User: The target is a DeoR/GlpR family DNA-binding transcription regulator from Kurthia.

Target sequence: MRLGDSGTKPFLGVIEDGDTIFLDSGSTTHPLAKYIKMRQQITVVTNSLLVVNELVDSEVDVLLIGGKLRHSEKSITAYDMLFQFDALNIQKAFICTSGISLENGLSDYDIDEIRTRRQIMKNSKQTYVLCDHSKFEQDVTIKTCDLQELEAIITDAGVDEEVRKRFSEAGHRIIIA

Starting minibinder sequence: NSEELIIRAALLVRSYQDYAAELIEEMKRNKGDPEKRAELLEELAEYAEDFAKSMERIVREMERAN

Co-folded model of the target and the binder:
């Protein structure tokens, strides 16, 4: 089961009125864009044209980062565009991942997306990862970051109880939707 | 020089954000017209790529100045 529907309560619970947040492109994060409308005075920074399209009719202020378009994903990579991030005060970043493990942290397949995420994280006070349980104990092609860089991991109830315990014992916060 | 290039980059970011915001506002004005919205979204994507190309030139100039 995808996290999107089951993850809405934890997602909304960490967002405060007045926040500037980043929403990543991906199957986990962009469906949650419609729920951001329940908060007041939110600014959403995104690399996803789909997030822009979802929020366009709302009162949410939307900022699309500039960068190179990936047509197949309708998303933008912007790792070379440091100056646009220096002007942003992102309180909370919500990123996707293809793999998460205690040993190797977050990992994904596309180096340009990974580098963009790293730049977003550098300019964000807190970073949350959203992933479904199937991503746990998986390491894929390229490391994104260490788990210590995350405020919390938001996932679904399908994650194994022993996996949850091991993450918690290592000091990493898991939030079950 | 490095200071002049930093100022050019900041102005480019401001120009990009201003025009991107105008395109999003135009999408709002075209609620109920999916063809026009698709055109505006494509224009936004093209503008984001143009910004990237212009910024890459500035970054390359900064690298050569060092």
């Amino acid at each position: 089961m995808r996290l999107g529907d089951s993850g809405t309560k934890p997602f909304l619970g960490v967002i405060e009125d007045g926040d500037t947040i980043f929403l990543d492109s991906g199957s986990t994060t962009h469906p949650l864009a419609k729920y951001i409308k329940m908060r007041q005075q939110i600014t959403v920074v995104t690399n996803s044209l789909l997030v822009v399209n979802e929020l366009v009719d709302s009162e949410v202020d939307v900022l699309l980062i500039g960068g190179k378009l990936r047509h197949s994903e309708k998303s933008i990579t912007a790792y070379d565009m440091l100056f646009q991030f220096d002007a942003l005060n992102i309180q909370k970043a919500f990123i996707c991942t293809s793999g998460i493990s205690l040993e190797n942290g977050l990992s994904d397949y596309d180096i340009d997306e990974i580098r963009t995420r790293r730049q977003i994280m550098k300019n964000s006070k807190q970073t949350y990862v959203l992933c479904d349980h199937s991503k746990f104990e998986q390491d894929v092609t390229i490391k994104t970051c260490d788990l210590q860089e995350l405020e919390a991991i938001i996932t679904d109830a399908g994650v194994d109880e022993e996996v949850r315990k091991r993450f918690s014992e290592a000091g990493h916060r898991i939030i079950i939707a | 020089n490095s200071e002049e290039l930093i100022i050019r980059a900041a102005l480019l970011v401001r120009s990009y954000q201003d025009y991107a915001a105008e395109l999003i506002e135009e999408m709002k004005r075209n609620k109920g017209d999916p063809e026009k919205r698709a055109e505006l979204l494509e224009e936004l994507a093209e503008y984001a790529e143009d910004f990237a190309k212009s910024m890459e030139r500035i970054v390359r100039e900064m690298e050569r100045a060092n």

Expert: Every structure and every shift in binding described here comes from computation, not measurement.

User: For the first round, predict the consequence for target engagement of these binder edits: I to F at position 6, R to Y at 37 and F to Y at 51.

Expert: Probably weaker engagement, so the starting design remains the incumbent. Binder Y37 trades a salt bridge with target D57 for a hydrogen bond to N53, while binder Y51 hydrogen-bonds to target D86. The pose shifts, moving binder positions 6, 9 and 13 from target F83 to F85.

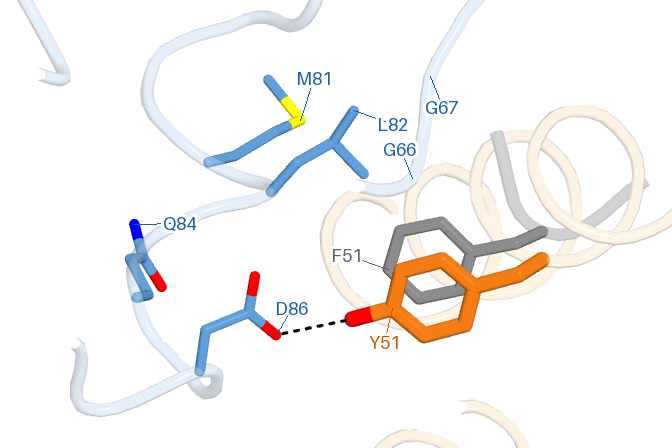
F to Y at position 51 near target G66, Q84 and D86, with the old side chain gray, the new one orange and target residues blue. In every panel, a dashed line is a polar contact in that particular model; a bond that most other predictions lack is treated as absent in the text.

User: Should I to Y at position 24 with K to A at 31 bind worse than the incumbent?

Expert: Yes, it is predicted to bind worse. Binder Y24 adds contact with target V56 and a hydrogen bond to the L64 backbone, but binder A31 hardly reaches target D57. Binder Y16 also loses its hydrogen bond to target I65, so the larger ring may unsettle neighbouring contacts.

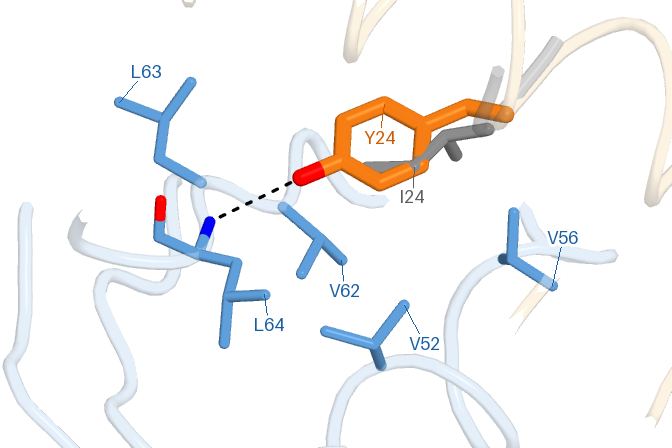
I to Y at position 24, with target V52, V56 and L64.

User: Does combining E to A at position 49, A to G at 52 and M to E at 55 weaken the interaction?

Expert: No, the modelled interaction tightens, and this becomes the incumbent. Where binder M55 rested on target M81, E55 lies against target L82 and F83, hydrogen-bonding to Q84 and the F83 backbone. Binder A49 and G52 give up most of their contact around target G67. The new polar bonds may outweigh that loss, though no edit is tested alone.

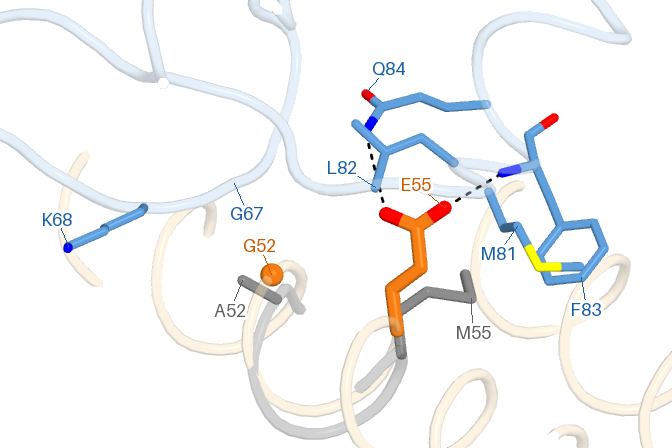
M to E at position 55 and A to G at 52, with target G67, M81, F83 and Q84.

User: How does this round look for binding: A to D at position 9, K to A at 28, L to I at 44 and G to S at 52?

Expert: Very poor; predicted binding deteriorates sharply. The variant cannot be placed reliably, so its contacts are unknown. In the incumbent, binder A9, K28 and L44 touch target F83, V56 and L64 respectively. A carboxylate beside the nonpolar F83 ring is one plausible cost.

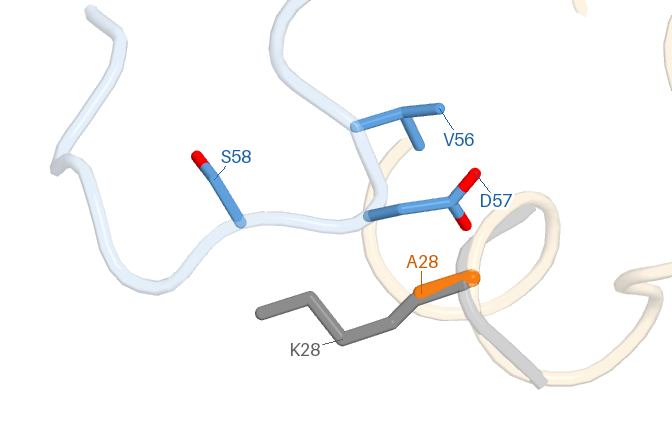
K to A at position 28, with target V56, D57 and S58.

User: If we swap in K to R at position 31, F to Y at 51, E to R at 55 and M to I at 62, does the binder hold on any differently?

Expert: Yes, it is expected to lose some hold. Binder R31 and R55 form salt bridges with target E59 and D80 respectively, and binder Y51 keeps the old ring's partners. However, binder positions 55 and 62 both leave target F83, and the glutamate's hydrogen bonds disappear. The new charge pairs apparently do not compensate.

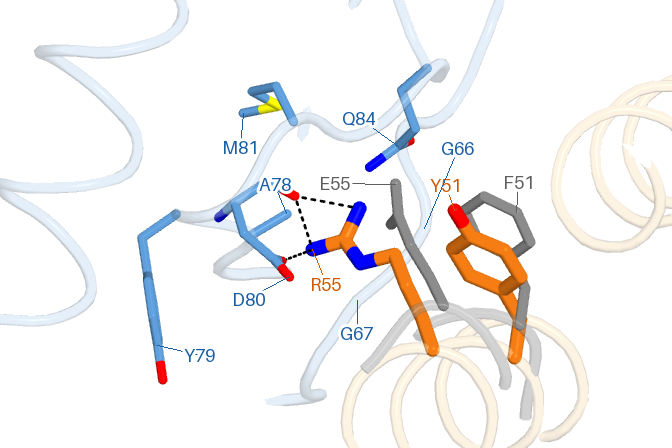
E to R at position 55 and F to Y at 51, with target G66, D80 and Q84.

User: Take K to D at position 28, K to T at 31, R to K at 37 and A to L at 49. Does that improve binding, or is it a liability?

Expert: It is a severe predicted liability, and no dependable complex emerges. The incumbent presents K28, K31 and R37 to target V56 and D57. Removing positive charge and adding an aspartate near that acidic residue could be unfavourable.

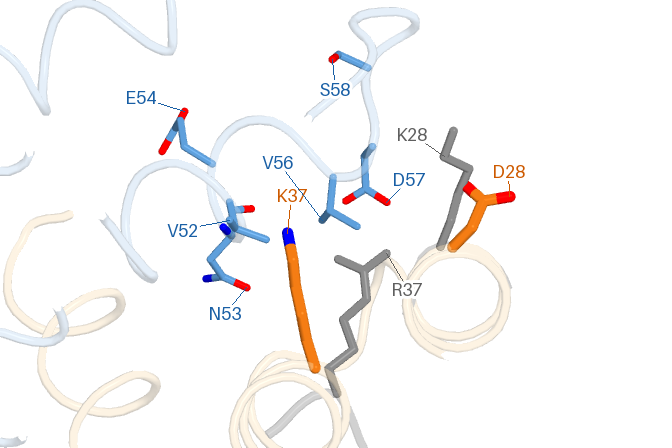
K to D at position 28 and R to K at 37, laid onto the earlier design's pose beside target V56 and D57.

User: Predict what A to R at position 10 and A to N at 49 do to target engagement.

Expert: Probably stronger engagement, and both edits carry forward. Binder A49 only grazed the target, whereas N49 sits against target L69 and hydrogen-bonds to its backbone, a job that suits a short amide. Binder position 10 has no lasting contact before or after, making the asparagine the likelier, though unproven, contributor.

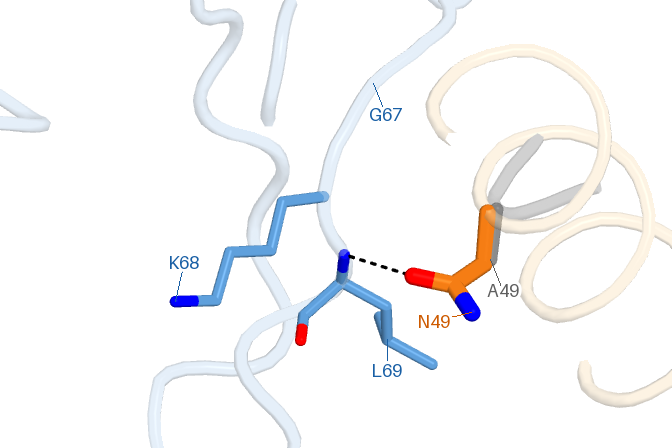
A to N at position 49, with target G67, K68 and L69.

User: Should a variant with I to V at position 6, Q to R at 17, A to G at 45 and E to R at 63 bind worse than the incumbent?

Expert: No, it is predicted to bind better, and it takes over as incumbent. Binder Q17 only brushed target Q84; the longer R17 hydrogen-bonds to that residue's backbone and lies against target L88. Binder V6 and G45 make lighter contact than their predecessors, and position 63 still has no stable partner. Elsewhere, binder L44 gains target L49. The arginine's reach may help, but the four edits share the result.

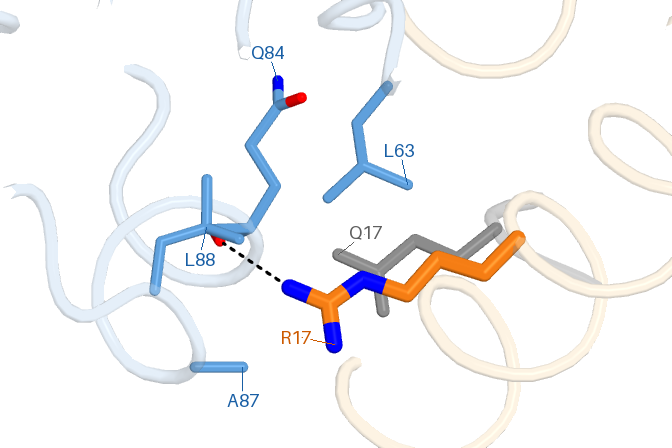
Q to R at position 17, with target Q84, A87 and L88.

User: Does K to R at position 28 with R to H at 63 weaken the interaction?

Expert: No, the computed interaction is essentially unaffected, so the incumbent stays. Binder R28 keeps the contact with target V56 and adds a hydrogen bond to its backbone, without evident benefit. Neither residue at binder position 63 engages the target consistently.

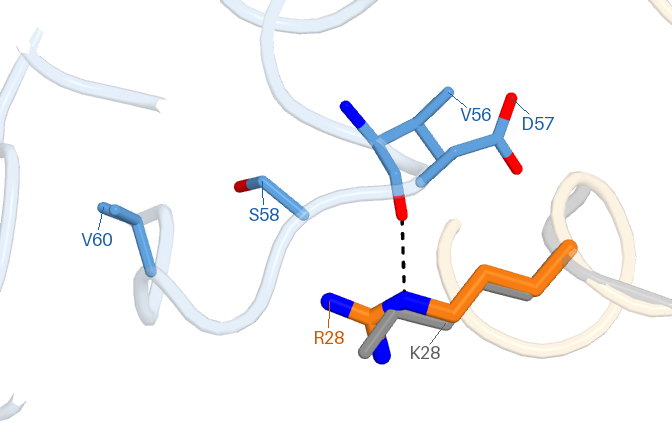
K to R at position 28, with target V56 and D57.

User: How do A to E at position 48 and N to V at 49 look for binding?

Expert: Very poor; modelled binding falls steeply, with no trustworthy placement. In the incumbent, A48 makes a backbone-to-backbone hydrogen bond with target G67, an approach that may leave little room for glutamate. Valine also lacks the amide that binder N49 offers the backbone of target L69.

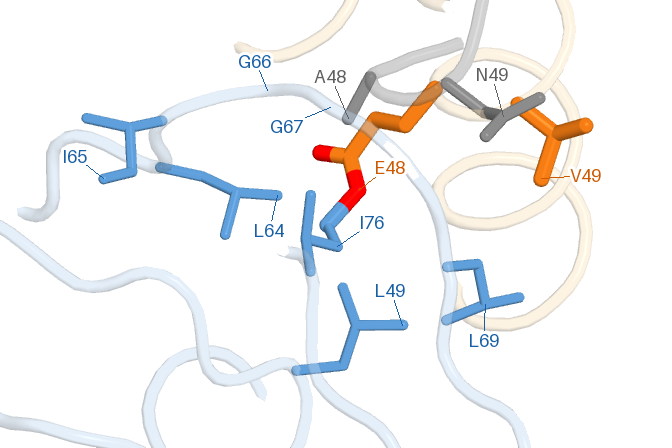
A to E at position 48 and N to V at 49, with target G66, G67 and L69.

User: With K to Q at position 31 and L to P at 41, does the binder hold on any differently?

Expert: Yes, it is predicted to lose much of its hold, and its bound position is uncertain. Binder L41 had nestled against target L49, V52 and N53. Proline may both remove that packing and distort the second helix, while glutamine removes a positive charge near target D57.

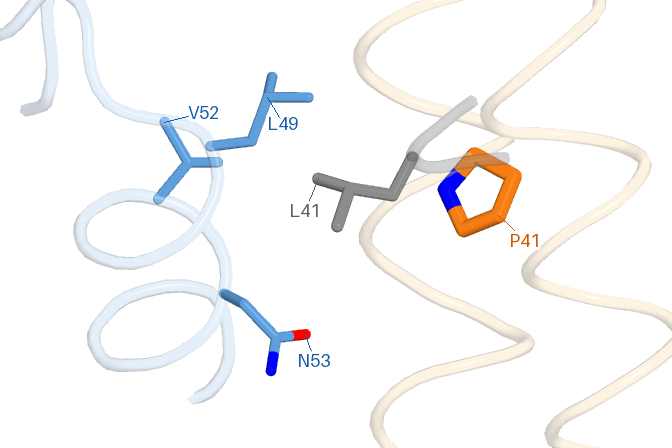
L to P at position 41, with target L49, V52 and N53.

User: Do K to M at position 28, A to S at 48 and N to R at 49 improve binding, or are they a liability?

Expert: They are a large liability in the prediction. Binder M28 still touches target V56, and binder S48 adds hydrogen bonds to the backbone of target I65 and G67. Binder R49, however, loses the asparagine's bond to target L69. These modest contact changes do not explain so large a drop.

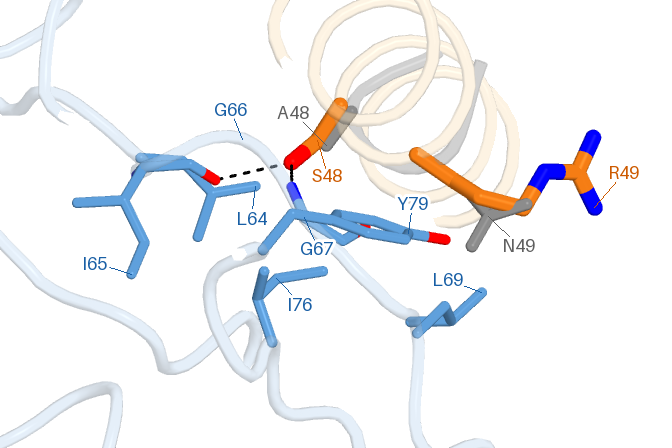
A to S at position 48 and N to R at 49, with target I65, G67 and L69.

User: Predict the effect on engagement of A to L at position 9, Y to F at 16, K to N at 31 and L to F at 44.

Expert: Probably far weaker engagement. Without the hydroxyl, binder F16 loses the hydrogen bond to the backbone of target L64, and binder N31 scarcely meets target D57. Binder L9 and F44 keep their partners, but their bulk may disturb the fit: binder I24 and L41 leave target V52, and binder A48 loses its bond to target G67.

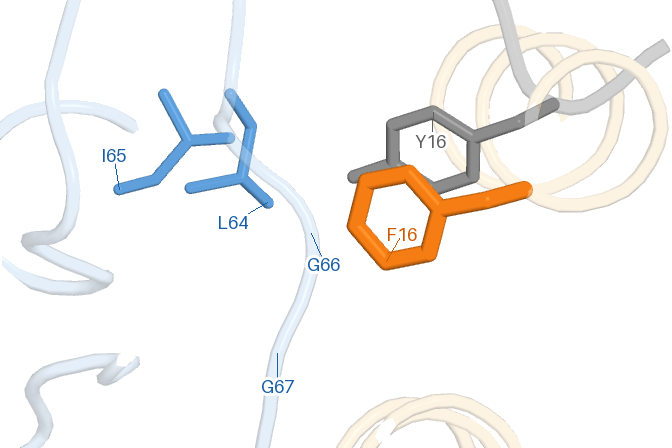
Y to F at position 16, with target L64, I65 and G66.

User: Should L to M at position 41, E to Q at 46, A to G at 48 and F to A at 51 leave binding worse than the incumbent's?

Expert: Yes, it is expected to be much worse. Binder A51 loses the ring's contacts with target G66 and Q84, and binder M41 no longer reaches target V52. Binder G48 retains its backbone bond and Q46 stays peripheral, so lost packing seems the likeliest cause.

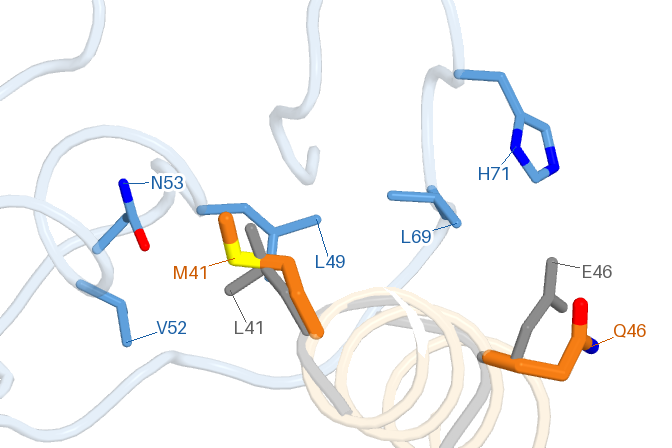
L to M at position 41 and E to Q at 46, with target L49, V52, N53 and L69.

User: Do L to V at position 41, F to V at 51 and G to R at 52 weaken the interaction?

Expert: Yes, the modelled interaction weakens greatly. Binder V41 keeps only target L49, and binder V51 touches target M81 instead of G66 and Q84. Binder R52 gains contact with target G67, K68 and M81, but binder E55 loses its bond to target Q84. The valines probably underfill the spaces that leucine and phenylalanine occupied.

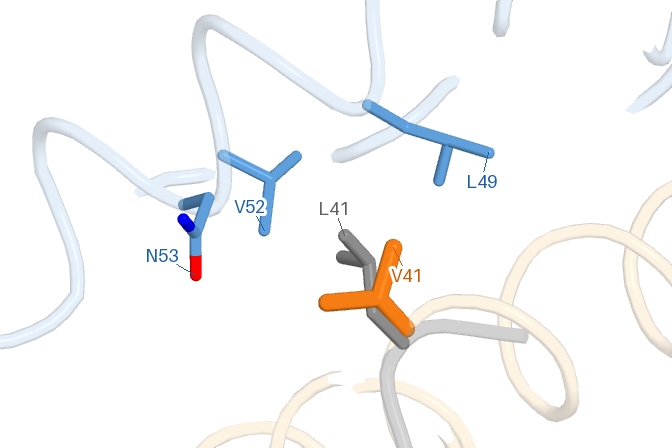
L to V at position 41, with target L49, V52 and N53.

User: How does a round of L to F at position 41, E to T at 46 and A to Y at 48 look?

Expert: Very poor; computed binding deteriorates badly, leaving no reliable arrangement to inspect. Binder E46 was marginal, but L41 sat against a target helix and A48 against the backbone of target G67. Aromatic rings may be too bulky at either spot.

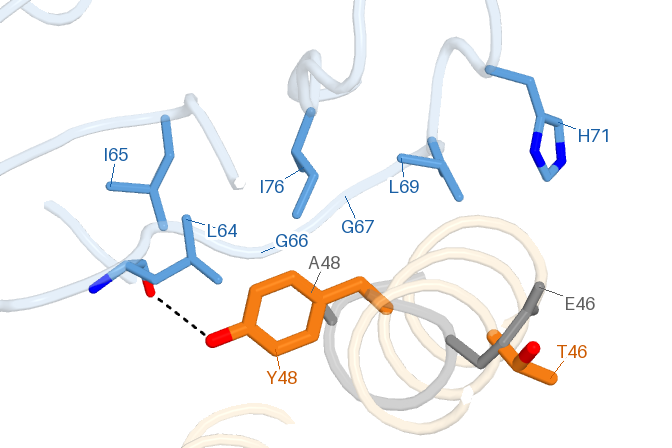
A to Y at position 48 and E to T at 46, with target G67, L69 and H71.

User: If we swap in A to K at position 9, Y to D at 16, R to Q at 17 and E to G at 46, does the hold change?

Expert: Yes, the predicted hold is far weaker. The pose shifts, and binder positions 9, 16 and 17 all disengage, giving up target F83, L64 to G66, Q84 and L88. Binder G46 remains marginal. Charged side chains plausibly suit the first helix's largely nonpolar partners poorly.

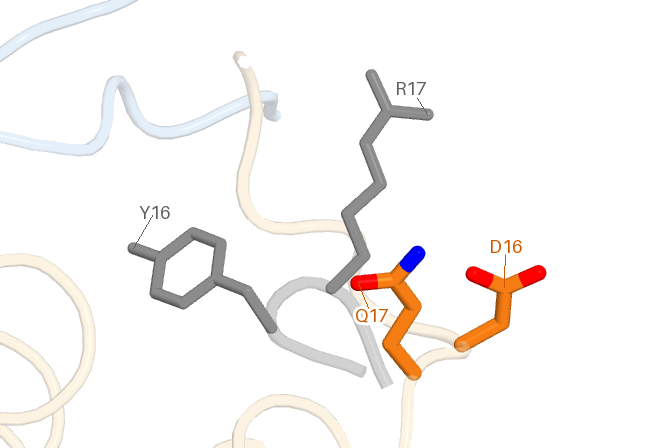
Y to D at position 16 and R to Q at 17, with the old binder laid onto the new pose and no target residue close enough to draw.

User: Do V to A at position 13, I to A at 24, R to W at 37 and G to D at 45 improve binding, or are they a liability?

Expert: They are a major predicted liability, with no convincing bound structure. Judging from the incumbent, the alanines would reduce packing against target F83, Q84 and V52, and tryptophan cannot keep the salt bridge to target D57. Aspartate would also put a charge near target L49, L69 and I76.

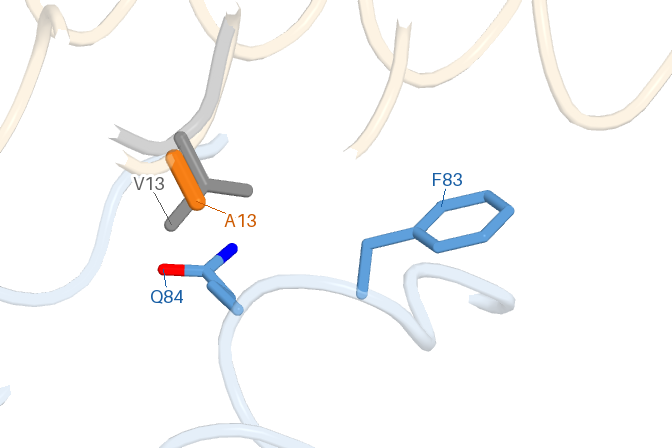
V to A at position 13, laid onto the earlier design's pose beside target F83 and Q84.

User: Which design is best overall?

Expert: The incumbent from round eight, predicted to bind far better than the start. Its net edits are I to V at position 6, A to R at 10, Q to R at 17, A to G at 45, E to N at 49, A to G at 52, M to E at 55 and E to R at 63.

Final sequence: NSEELVIRARLLVRSYRDYAAELIEEMKRNKGDPEKRAELLEELGEYANDFGKSEERIVREMRRAN

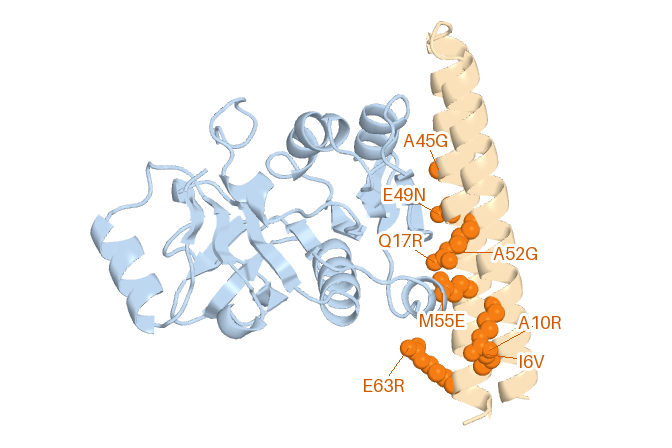
The final complex, with the target pale blue, the binder pale orange and side chains that differ from the start as orange spheres.

User: What does this target want from a binder?

Expert: The predictions favour closely fitted nonpolar packing: binder A9, V13 and M62 on target F83; binder I24, M27, L41 and L44 across target L49, V52, V56 and L64; and binder F51 against target G66 and Q84. Around that, they favour side chains that hydrogen-bond to the target's backbone, namely binder Y16, R17, N49 and E55. They also favour positive residues at binder positions 28, 31 and 37 near target D57, and small ones at 45, 48 and 52, with A48 bonded to target G67.

They disfavour resizing binder L41, A48 or F51, placing charges at 9, 16 or 45, putting proline in a helix, and trading target F83 for new salt bridges. Because every round combines edits, each of these preferences is an inference.